# Designing a minibinder against a DUF86 domain-containing protein

The target is a bacterial DUF86 domain-containing protein.

Target sequence: MNPHLKQTLESAFRECETHRQKIQRAQLLLQPLFPLTVTVFEQLSEEDVEHLDQLIYRFTKMQDAMGKRLFPSIHGLLEESSDPVAFLDILHRLEKLGVLTSVAAWQLFRNLRNNLAHDYPEGVSQTVDTLNLLIERMGAFIGLFETAQKDWQRRMSARA

Starting minibinder: MSIYDEFSPEQKIGLRQFFIDGRKMSPEEAQKALDELIERLGIDEDDAGYLRYRANVAFNPDYKGDDDQSELTKSILRSQYNFLENN

In silico complex, binder last:
């Protein structure tokens, strides 16, 4: 087992676990406010805004850690090949191996992130709709990480 | 319930006061004050990263961030901040 890839993977798991815990806490504290309306959004307390900032920050960092380190490291350790592989091909291979439940689900969150970055002329109403969608889909996003974590733990136990 | 509940009592007091006082500082002064507070209170690197991000979004109008999600967060804060300033 490549010790550099193993170290990178273990670091990515620890980082993502921290992000997951922070996201789930923020969601619990935000739950009474959702789904937001424009009126509620414009009257959010400073404390509520803190929870939103935490959730968005952690979602972004967790997605980066999964896409840039977690999935490529798992793929490299399981395939034991140095040949360059396109990221989409990595995801399809991990789907076949059961590490990732659905490439389409990952693509959905990539698209959601891109849409969240879009600057809408109408502003507040579209911001509210984007936040409502993010909250609604967050459990499925975390589920992608949890599936990979559980699958890796199963593989490591079988090798012991 | 605040995000600060995960911090020690001393950390909570210092961080809450910083986010009040930072509104009266230049962005550079706020970042320096936060860095000094992080070191003094022994705040770990993961929490420090989030707190620096939060302070930049809150106090630095020129902050662009390192990813697309910072624009959404700025939009949220600007919408709320402008409403509070104008009412």
């Amino acid at each position: 087992m490549n010790p550099h890839l193993k170290q990178t993977l273990e670091s990515a798991f620890r980082e993502c676990e921290t992000h997951r815990q922070k996201i789930q806490r923020a969601q619990l504290l935000l739950q009474p406010l959702f789904p937001l309306t424009v009126t509620v959004f414009e009257q959010l307390s400073e404390e509520d805004v803190e929870h939103l900032d935490q959730l968005i920050y952690r979602f972004t960092k967790m997605q980066d850690a999964m896409g840039k380190r977690l999935f490529p490291s798992i793929h490299g350790l399981l395939e034991e090949s140095s040949d360059p592989v396109a990221f989409l091909d990595i995801l399809h291979r991990l789907e076949k191996l059961g590490v990732l439940t659905s490439v389409a689900a990952w693509q959905l969150f990539r698209n959601l992130r891109n849409n969240l970055a879009h600057d809408y002329p109408e502003g507040v109403s579209q911001t509210v709709d984007t936040l409502n969608l993010l909250i609604e889909r967050m459990g499925a996003f975390i589920g992608l990480f949890e599936t990979a974590q559980k699958d890796w733990q199963r593989r490591m136990s079988a090798r012991a | 319930m605040s995000i600060y509940d995960e911090f020690s009592p001393e950390q909570k007091i210092g961080l809450r006061q910083f986010f009040i006082d930072g509104r009266k500082m230049s962005p550079e002064e706020a970042q320096k004050a936060l860095d000094e507070l992080i070191e003094r209170l022994g705040i770990d690197e993961d929490d420090a990263g989030y707190l620096r991000y939060r302070a930049n979004v809150a106090f630095n109008p020129d902050y662009k961030g390192d990813d697309d999600q910072s624009e959404l967060t700025k939009s949220i804060l600007r919408s709320q901040y402008n409403f509070l300033e104008n009412n």

All structures and binding effects here are computed rather than measured, and may be mistaken.

Trial 1. We begin with Asp46→Leu and Arg54→Tyr, which replace two charges in the binder's third helix with bulky neutral groups. The starting design, our reference, has no reliable placement on the target, so neither old residue has contacts we can assign. The pair ranks worse. The variant also lacks a dependable pose, leaving no structural explanation.

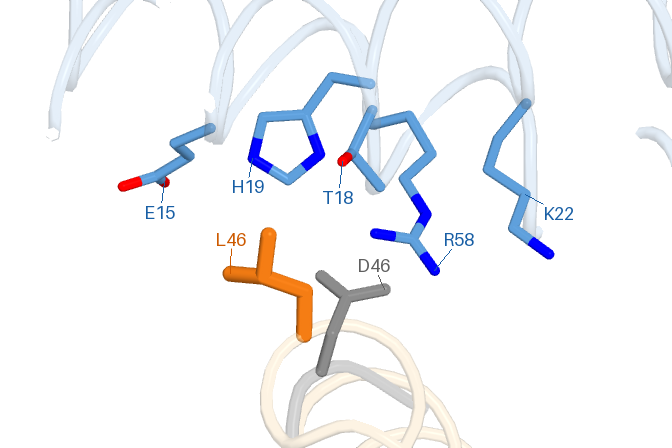
Asp46→Leu near target Glu15, Thr18, His19, Lys22 and Arg58, with the old side chain gray, the new one orange and target residues blue. The close-ups each come from a single predicted structure, whose polar contacts are dashed; only those that persist from model to model count as bonds in the text.

Trial 2. Arg23→Asp reverses a charge in the binder's first helix, and Tyr53→Leu removes an aromatic ring from the third. Neither old side chain has an established partner. Predicted affinity is lower. The docking is still uncertain, and we cannot tell which swap is responsible.

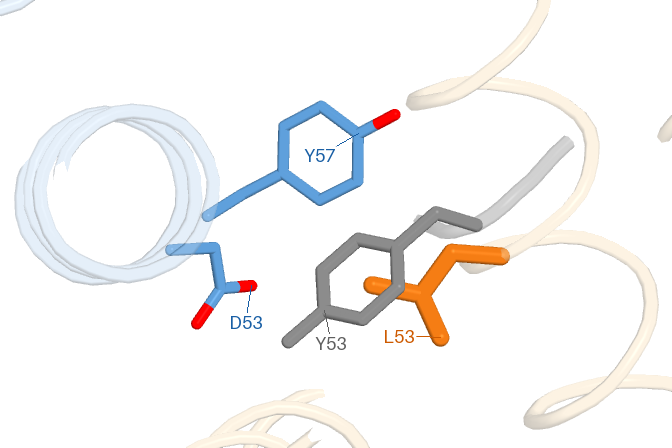
Tyr53→Leu with target Asp53 and Tyr57.

Trial 3. Met1→Leu changes the binder's N-terminal residue while Arg54→Met removes a positive charge, again with no trustworthy contacts to start from. Together they are predicted to weaken binding. The model still does not settle on a placement, so the cause is unknown.

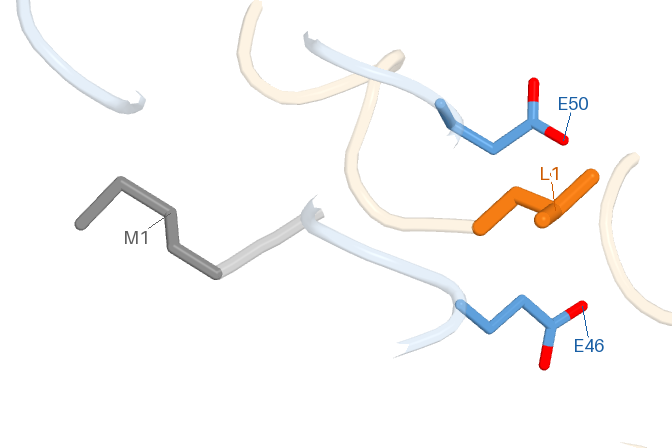
Met1→Leu near target Glu46 and Glu50, with the old binder laid onto the new pose.

Trial 4. Tyr4→Leu, in the binder's N-terminal loop, comes with Arg54→Gln; the partners of both old residues are undefined. This variant is inferior by the score, and its pose is unresolved. Every replacement of Arg54 so far has fared worse, which hints that the arginine is useful, but each came with a second swap.

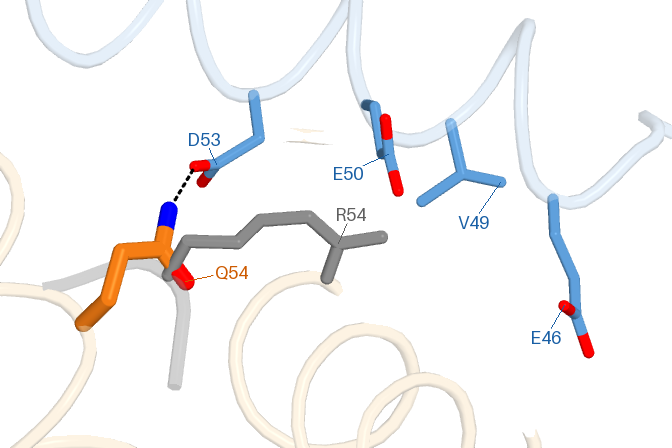
Arg54→Gln near target Glu46, Val49, Glu50 and Asp53.

Trial 5. Gly49→Asp adds a carboxylate to the binder's third helix, and Ser70→Asn puts an amide in the loop before the fourth. Neither original residue can be placed against the target with confidence. The design ranks better and becomes the reference. There is now a credible pose, in which Asn70 lies against target Leu116 and hydrogen-bonds to its backbone, while Asp49 only grazes target Tyr57. The amide may pin the loop, and replacing glycine may steady the helix; either or both could matter.

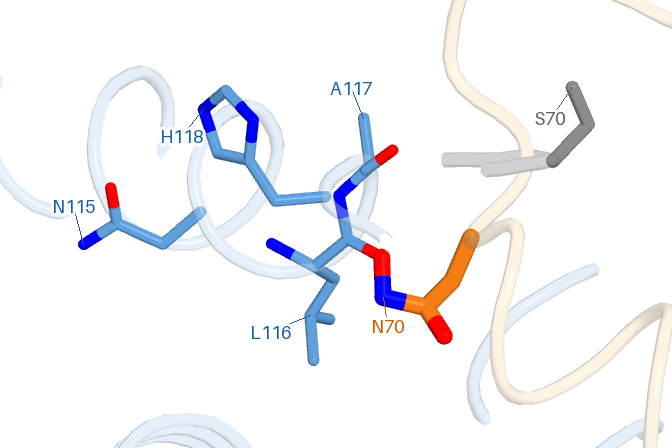
Ser70→Asn with target Asn115, Leu116, Ala117 and His118.

Trial 6. Asp46→Phe is made alone, at a third-helix position where the aspartate forms a salt bridge with target Arg58. It is predicted to strengthen binding greatly, and is carried forward. The ring rests on target Arg14, Glu15 and Thr18, and the residue's backbone hydrogen-bonds to Arg58. Binder Tyr50 also comes to pack against Arg58, and binder Leu77 against target Val49. Even charged side chains have hydrocarbon stems, and covering these with a broad ring is probably worth more than the lost ion pair. Leucine here did not help in trial 1, but it came with another swap in an undocked design.

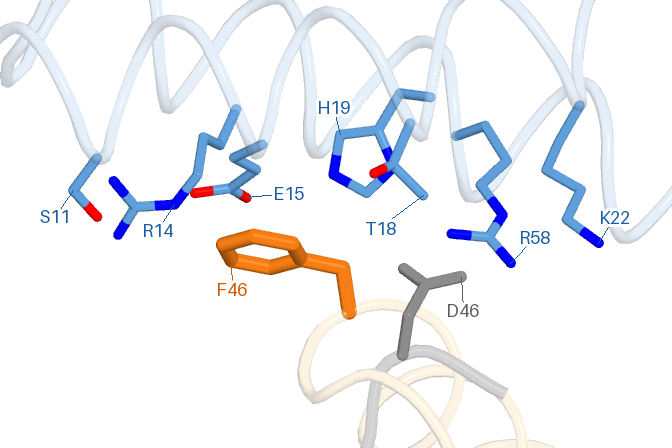
Asp46→Phe with target Ser11, Arg14, Glu15, Thr18, His19, Lys22 and Arg58.

Trial 7. Next come Asp47→Gln and Tyr53→Phe, both in the third helix. Binder Asp47 pairs with target Arg58, while binder Tyr53 hydrogen-bonds to target Asp53 and packs against it and Tyr57. Predicted affinity is far lower. The complex no longer has a reliable pose. The swaps remove the carboxylate and the hydroxyl behind two polar links, which plausibly hold the helix in register, though their shares cannot be separated.

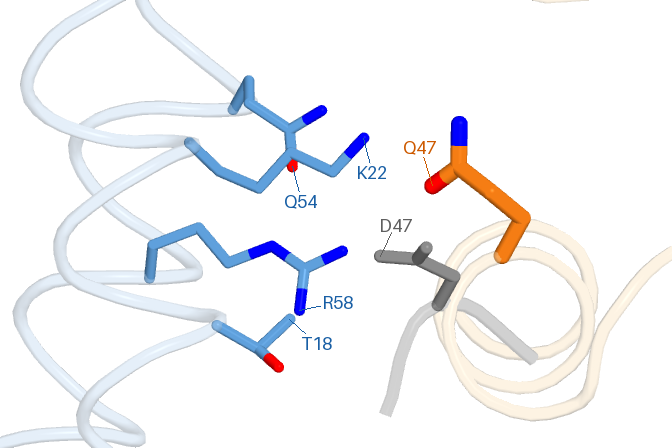
Asp47→Gln near target Thr18, Lys22, Gln54 and Arg58.

Trial 8. Glu6→Asp and Asp47→Glu change the lengths of two acidic side chains. Glu6, in the binder's N-terminal loop, bridges to target Lys22 and Arg25 and leans on the latter; Asp47 bridges to Arg58. The combination is predicted to be harmful. Yet Asp6 keeps both salt bridges, and Glu47 reaches target Lys22 as well as Arg58. The cost may lie elsewhere, since binder Phe46 loses its backbone hydrogen bond to Arg58 and binder Arg54 stops packing against target Glu50.

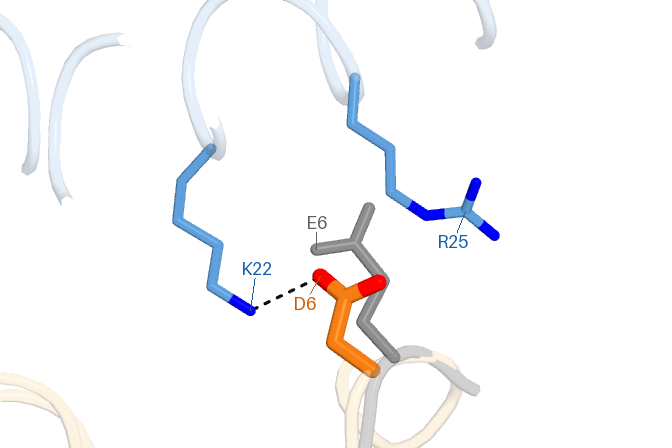
Glu6→Asp with target Lys22 and Arg25.

Trial 9. Gln69→Gly removes a loop side chain that only brushes target Tyr57 and Ala117. Alongside it, Ile76→Leu reshapes a fourth-helix residue that sits on target Phe41 and Val49. The result is superior by the score, so it is the new reference. Leu76 keeps the same hydrophobic partners, Gly69 lies lightly against target Ile56, Thr60, Leu116 and Ala117, and the salt bridge to target Lys61 passes from binder Asp66 to Asp68. Glycine may let the loop settle and leucine may suit the helix, but the contacts single out neither.

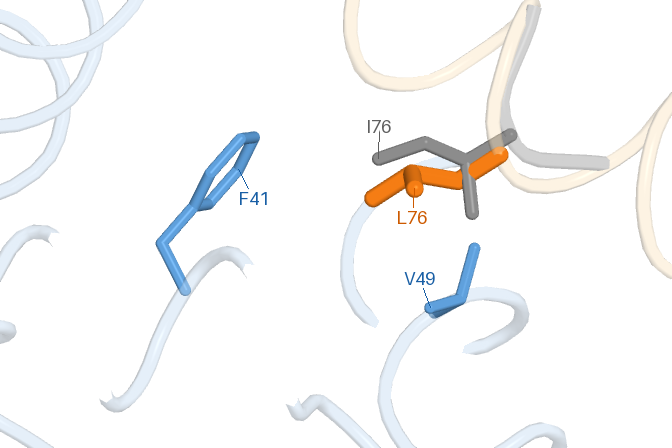
Ile76→Leu with target Phe41 and Val49.

Trial 10. Glu6→Ile puts a hydrophobic side chain where the binder's glutamate packs against and ion-pairs with target Lys22 and Arg25. It is predicted to weaken binding. Ile6 retains only packing against Lys22, while binder Ile3 gains a backbone hydrogen bond to target Glu50 and loses contact with His51. The likeliest cause is that two positive charges are left without their acidic partner.

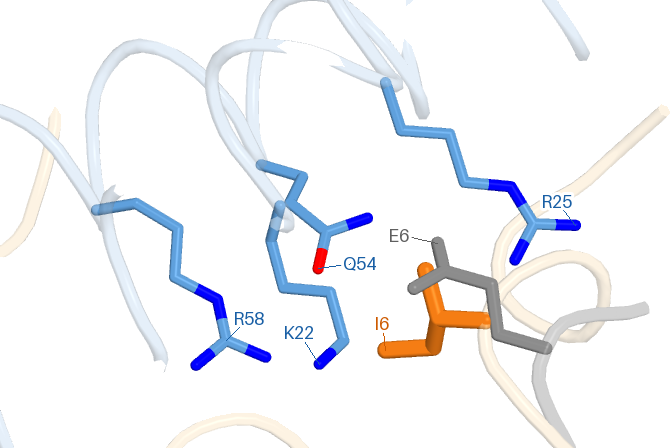
Glu6→Ile with target Lys22, Arg25, Gln54 and Arg58.

Trial 11. Glu6→Asp returns, now with Leu77→Phe. Glu6 still engages target Lys22 and Arg25, and Leu77, in the fourth helix, lies across target Val49, Glu50 and Asp53. This pair ranks worse. Asp6 touches both basic residues but bridges only to Arg25, and Phe77 contacts only Val49. Binder Ser2 leaves target Glu47, although binder Arg54 gains a salt bridge to target Asp53 and binder Gln80 a hydrogen bond to the backbone of target Leu44. Shorter reach at position 6 or a poorer fit at 77 could be responsible.

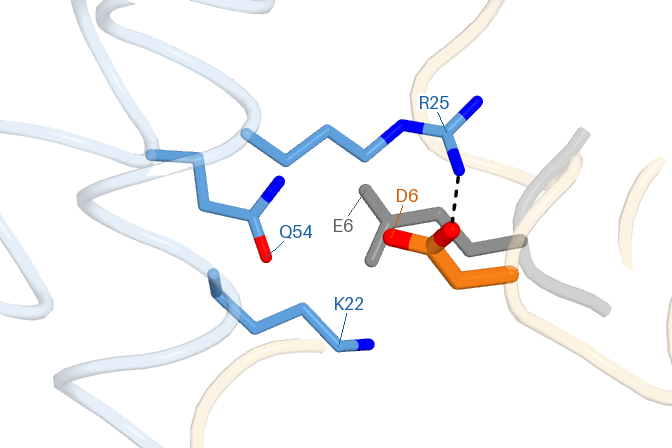
Glu6→Asp with target Lys22, Arg25 and Gln54.

Trial 12. Tyr53→Met, on its own, replaces the binder side chain that hydrogen-bonds to target Asp53 and packs against Asp53 and Tyr57. The design is far inferior by the score. Methionine keeps the Tyr57 contact but loses Asp53 entirely. Binder Ser2, Tyr50 and Asn70 lose packing against target Glu47, Arg58 and Ile56, respectively, and new contacts from binder Leu72 to target Ile56 and Leu131 evidently do not compensate. Position 53 seems to need a hydrogen-bond donor for the target's carboxylate, which the leucine and phenylalanine tried earlier also lack.

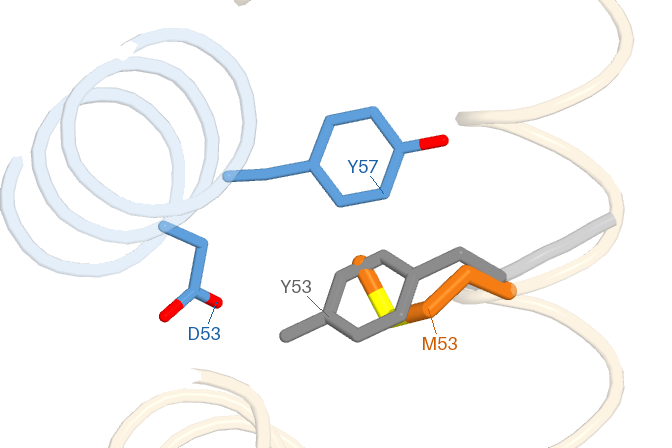
Tyr53→Met with target Asp53 and Tyr57.

Trial 13. Asp49→Asn neutralizes a third-helix residue that makes only glancing contact with target Tyr57. Predicted affinity is lower. Asn49 touches Tyr57 just as lightly, and the binder even gains a salt bridge from Asp67 to target Arg113, packing from Leu72 to target Tyr120 and a hydrogen bond from Thr73 to target Asp53. The contacts do not explain this result, though the charge may matter at longer range.

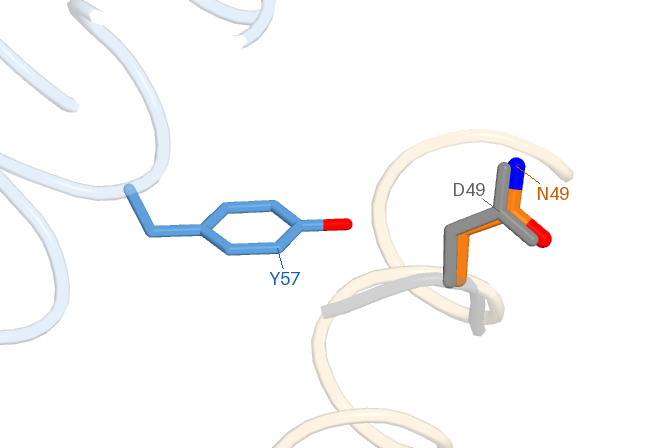
Asp49→Asn with target Tyr57.

Trial 14. Tyr53→Arg places a long, positive side chain where the binder's tyrosine hydrogen-bonds to target Asp53 and rests on it and Tyr57. The swap is predicted to be helpful and enters the reference. Arg53 forms a salt bridge with Asp53 and still packs against Tyr57. Binder Glu6 gains a hydrogen bond to target Gln54, while binder Asp68 loses its bridge to Lys61. Arginine probably does both of tyrosine's jobs and adds a complementary charge, whereas methionine supplied only packing.

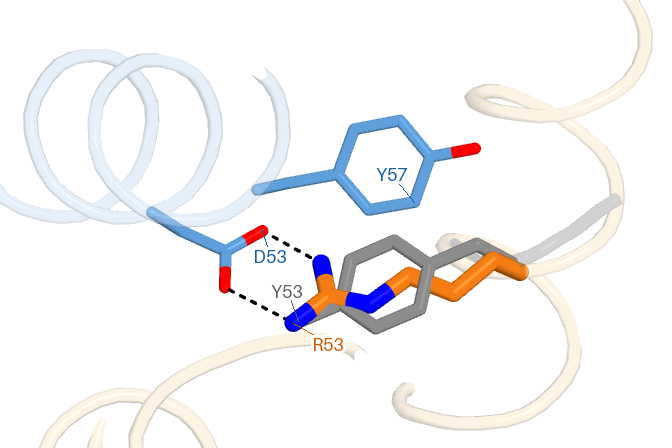
Tyr53→Arg with target Asp53 and Tyr57.

Trial 15. Tyr50→Phe takes the hydroxyl off a third-helix ring lying on target Gln54, Tyr57 and Arg58. Leu72→Asn makes a fourth-helix residue polar where it meets target Phe41, Val124 and Thr127. Together they are predicted to strengthen binding, and both are kept. Each new residue retains the old packing partners, and binder Asn72 and Asn70 both now hydrogen-bond to Thr127. Binder Arg54 shifts its salt bridge from target Glu50 to Asp53 and hydrogen-bonds to the Glu50 backbone. Binder Glu45 loses its bridge to target Arg14, and binder Leu77 its contact with Glu50. The added hydrogen bonds are a plausible source of the gain, but neither swap was tested alone.

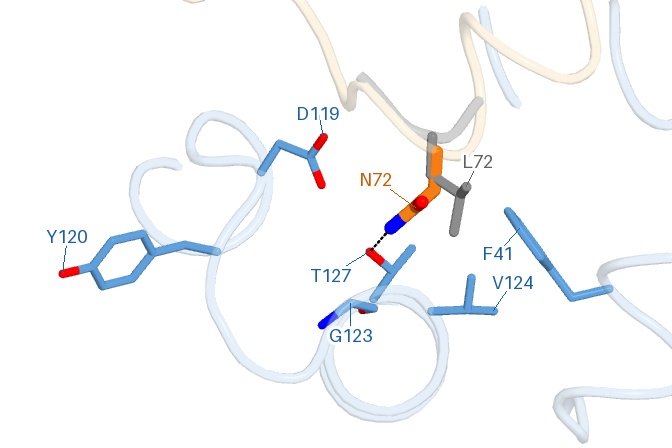
Leu72→Asn with target Phe41, Asp119, Tyr120, Gly123, Val124 and Thr127.

The best design overall is that of trial 15, which ranks far better than the start and has a confidently predicted interface. It carries Asp46→Phe, Gly49→Asp, Tyr50→Phe, Tyr53→Arg, Gln69→Gly, Ser70→Asn, Leu72→Asn and Ile76→Leu.

Final sequence: MSIYDEFSPEQKIGLRQFFIDGRKMSPEEAQKALDELIERLGIDEFDADFLRRRANVAFNPDYKGDDDGNENTKSLLRSQYNFLENN

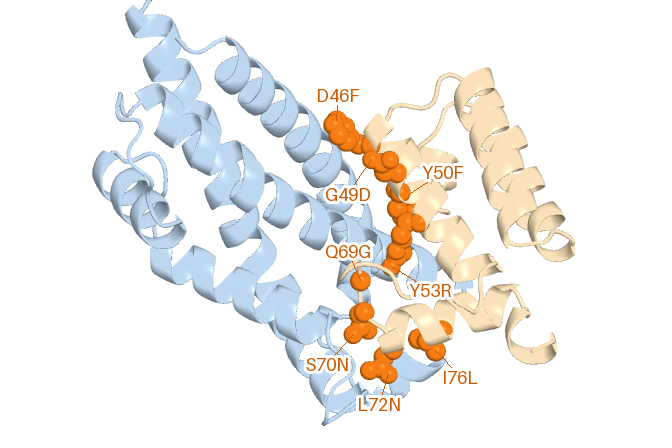
The final complex, target pale blue and binder pale orange, with side chains that differ from the start shown as orange spheres.

For this target, the predictions favor a third helix that combines broad rings with well-placed charges. Phenylalanine at binder position 46 covers target Arg14, Glu15 and Thr18, and another ring at 50 lies on target Gln54, Tyr57 and Arg58. Binder position 53 needs a donor for target Asp53 that can also pack against Tyr57, with arginine preferred to tyrosine. Binder Arg54 shares that aspartate, while binder Asp47 answers target Arg58 and binder Glu6 answers target Lys22 and Arg25.

Along the later loop and fourth helix, the favored design has asparagines at binder positions 70 and 72, hydrogen-bonding to target Thr127 and, from 70, to the Leu116 backbone. Leucines at 76 and 77 cover the target's hydrophobic patch at Phe41 and Val49. Much of this support comes from paired swaps.

The predictions argue most clearly against a nonpolar side chain at binder position 53, and against removing the negative charge at 6 or 49. With less certainty, they also discourage shortening Glu6, enlarging Leu77, or replacing Asp47 or Arg54.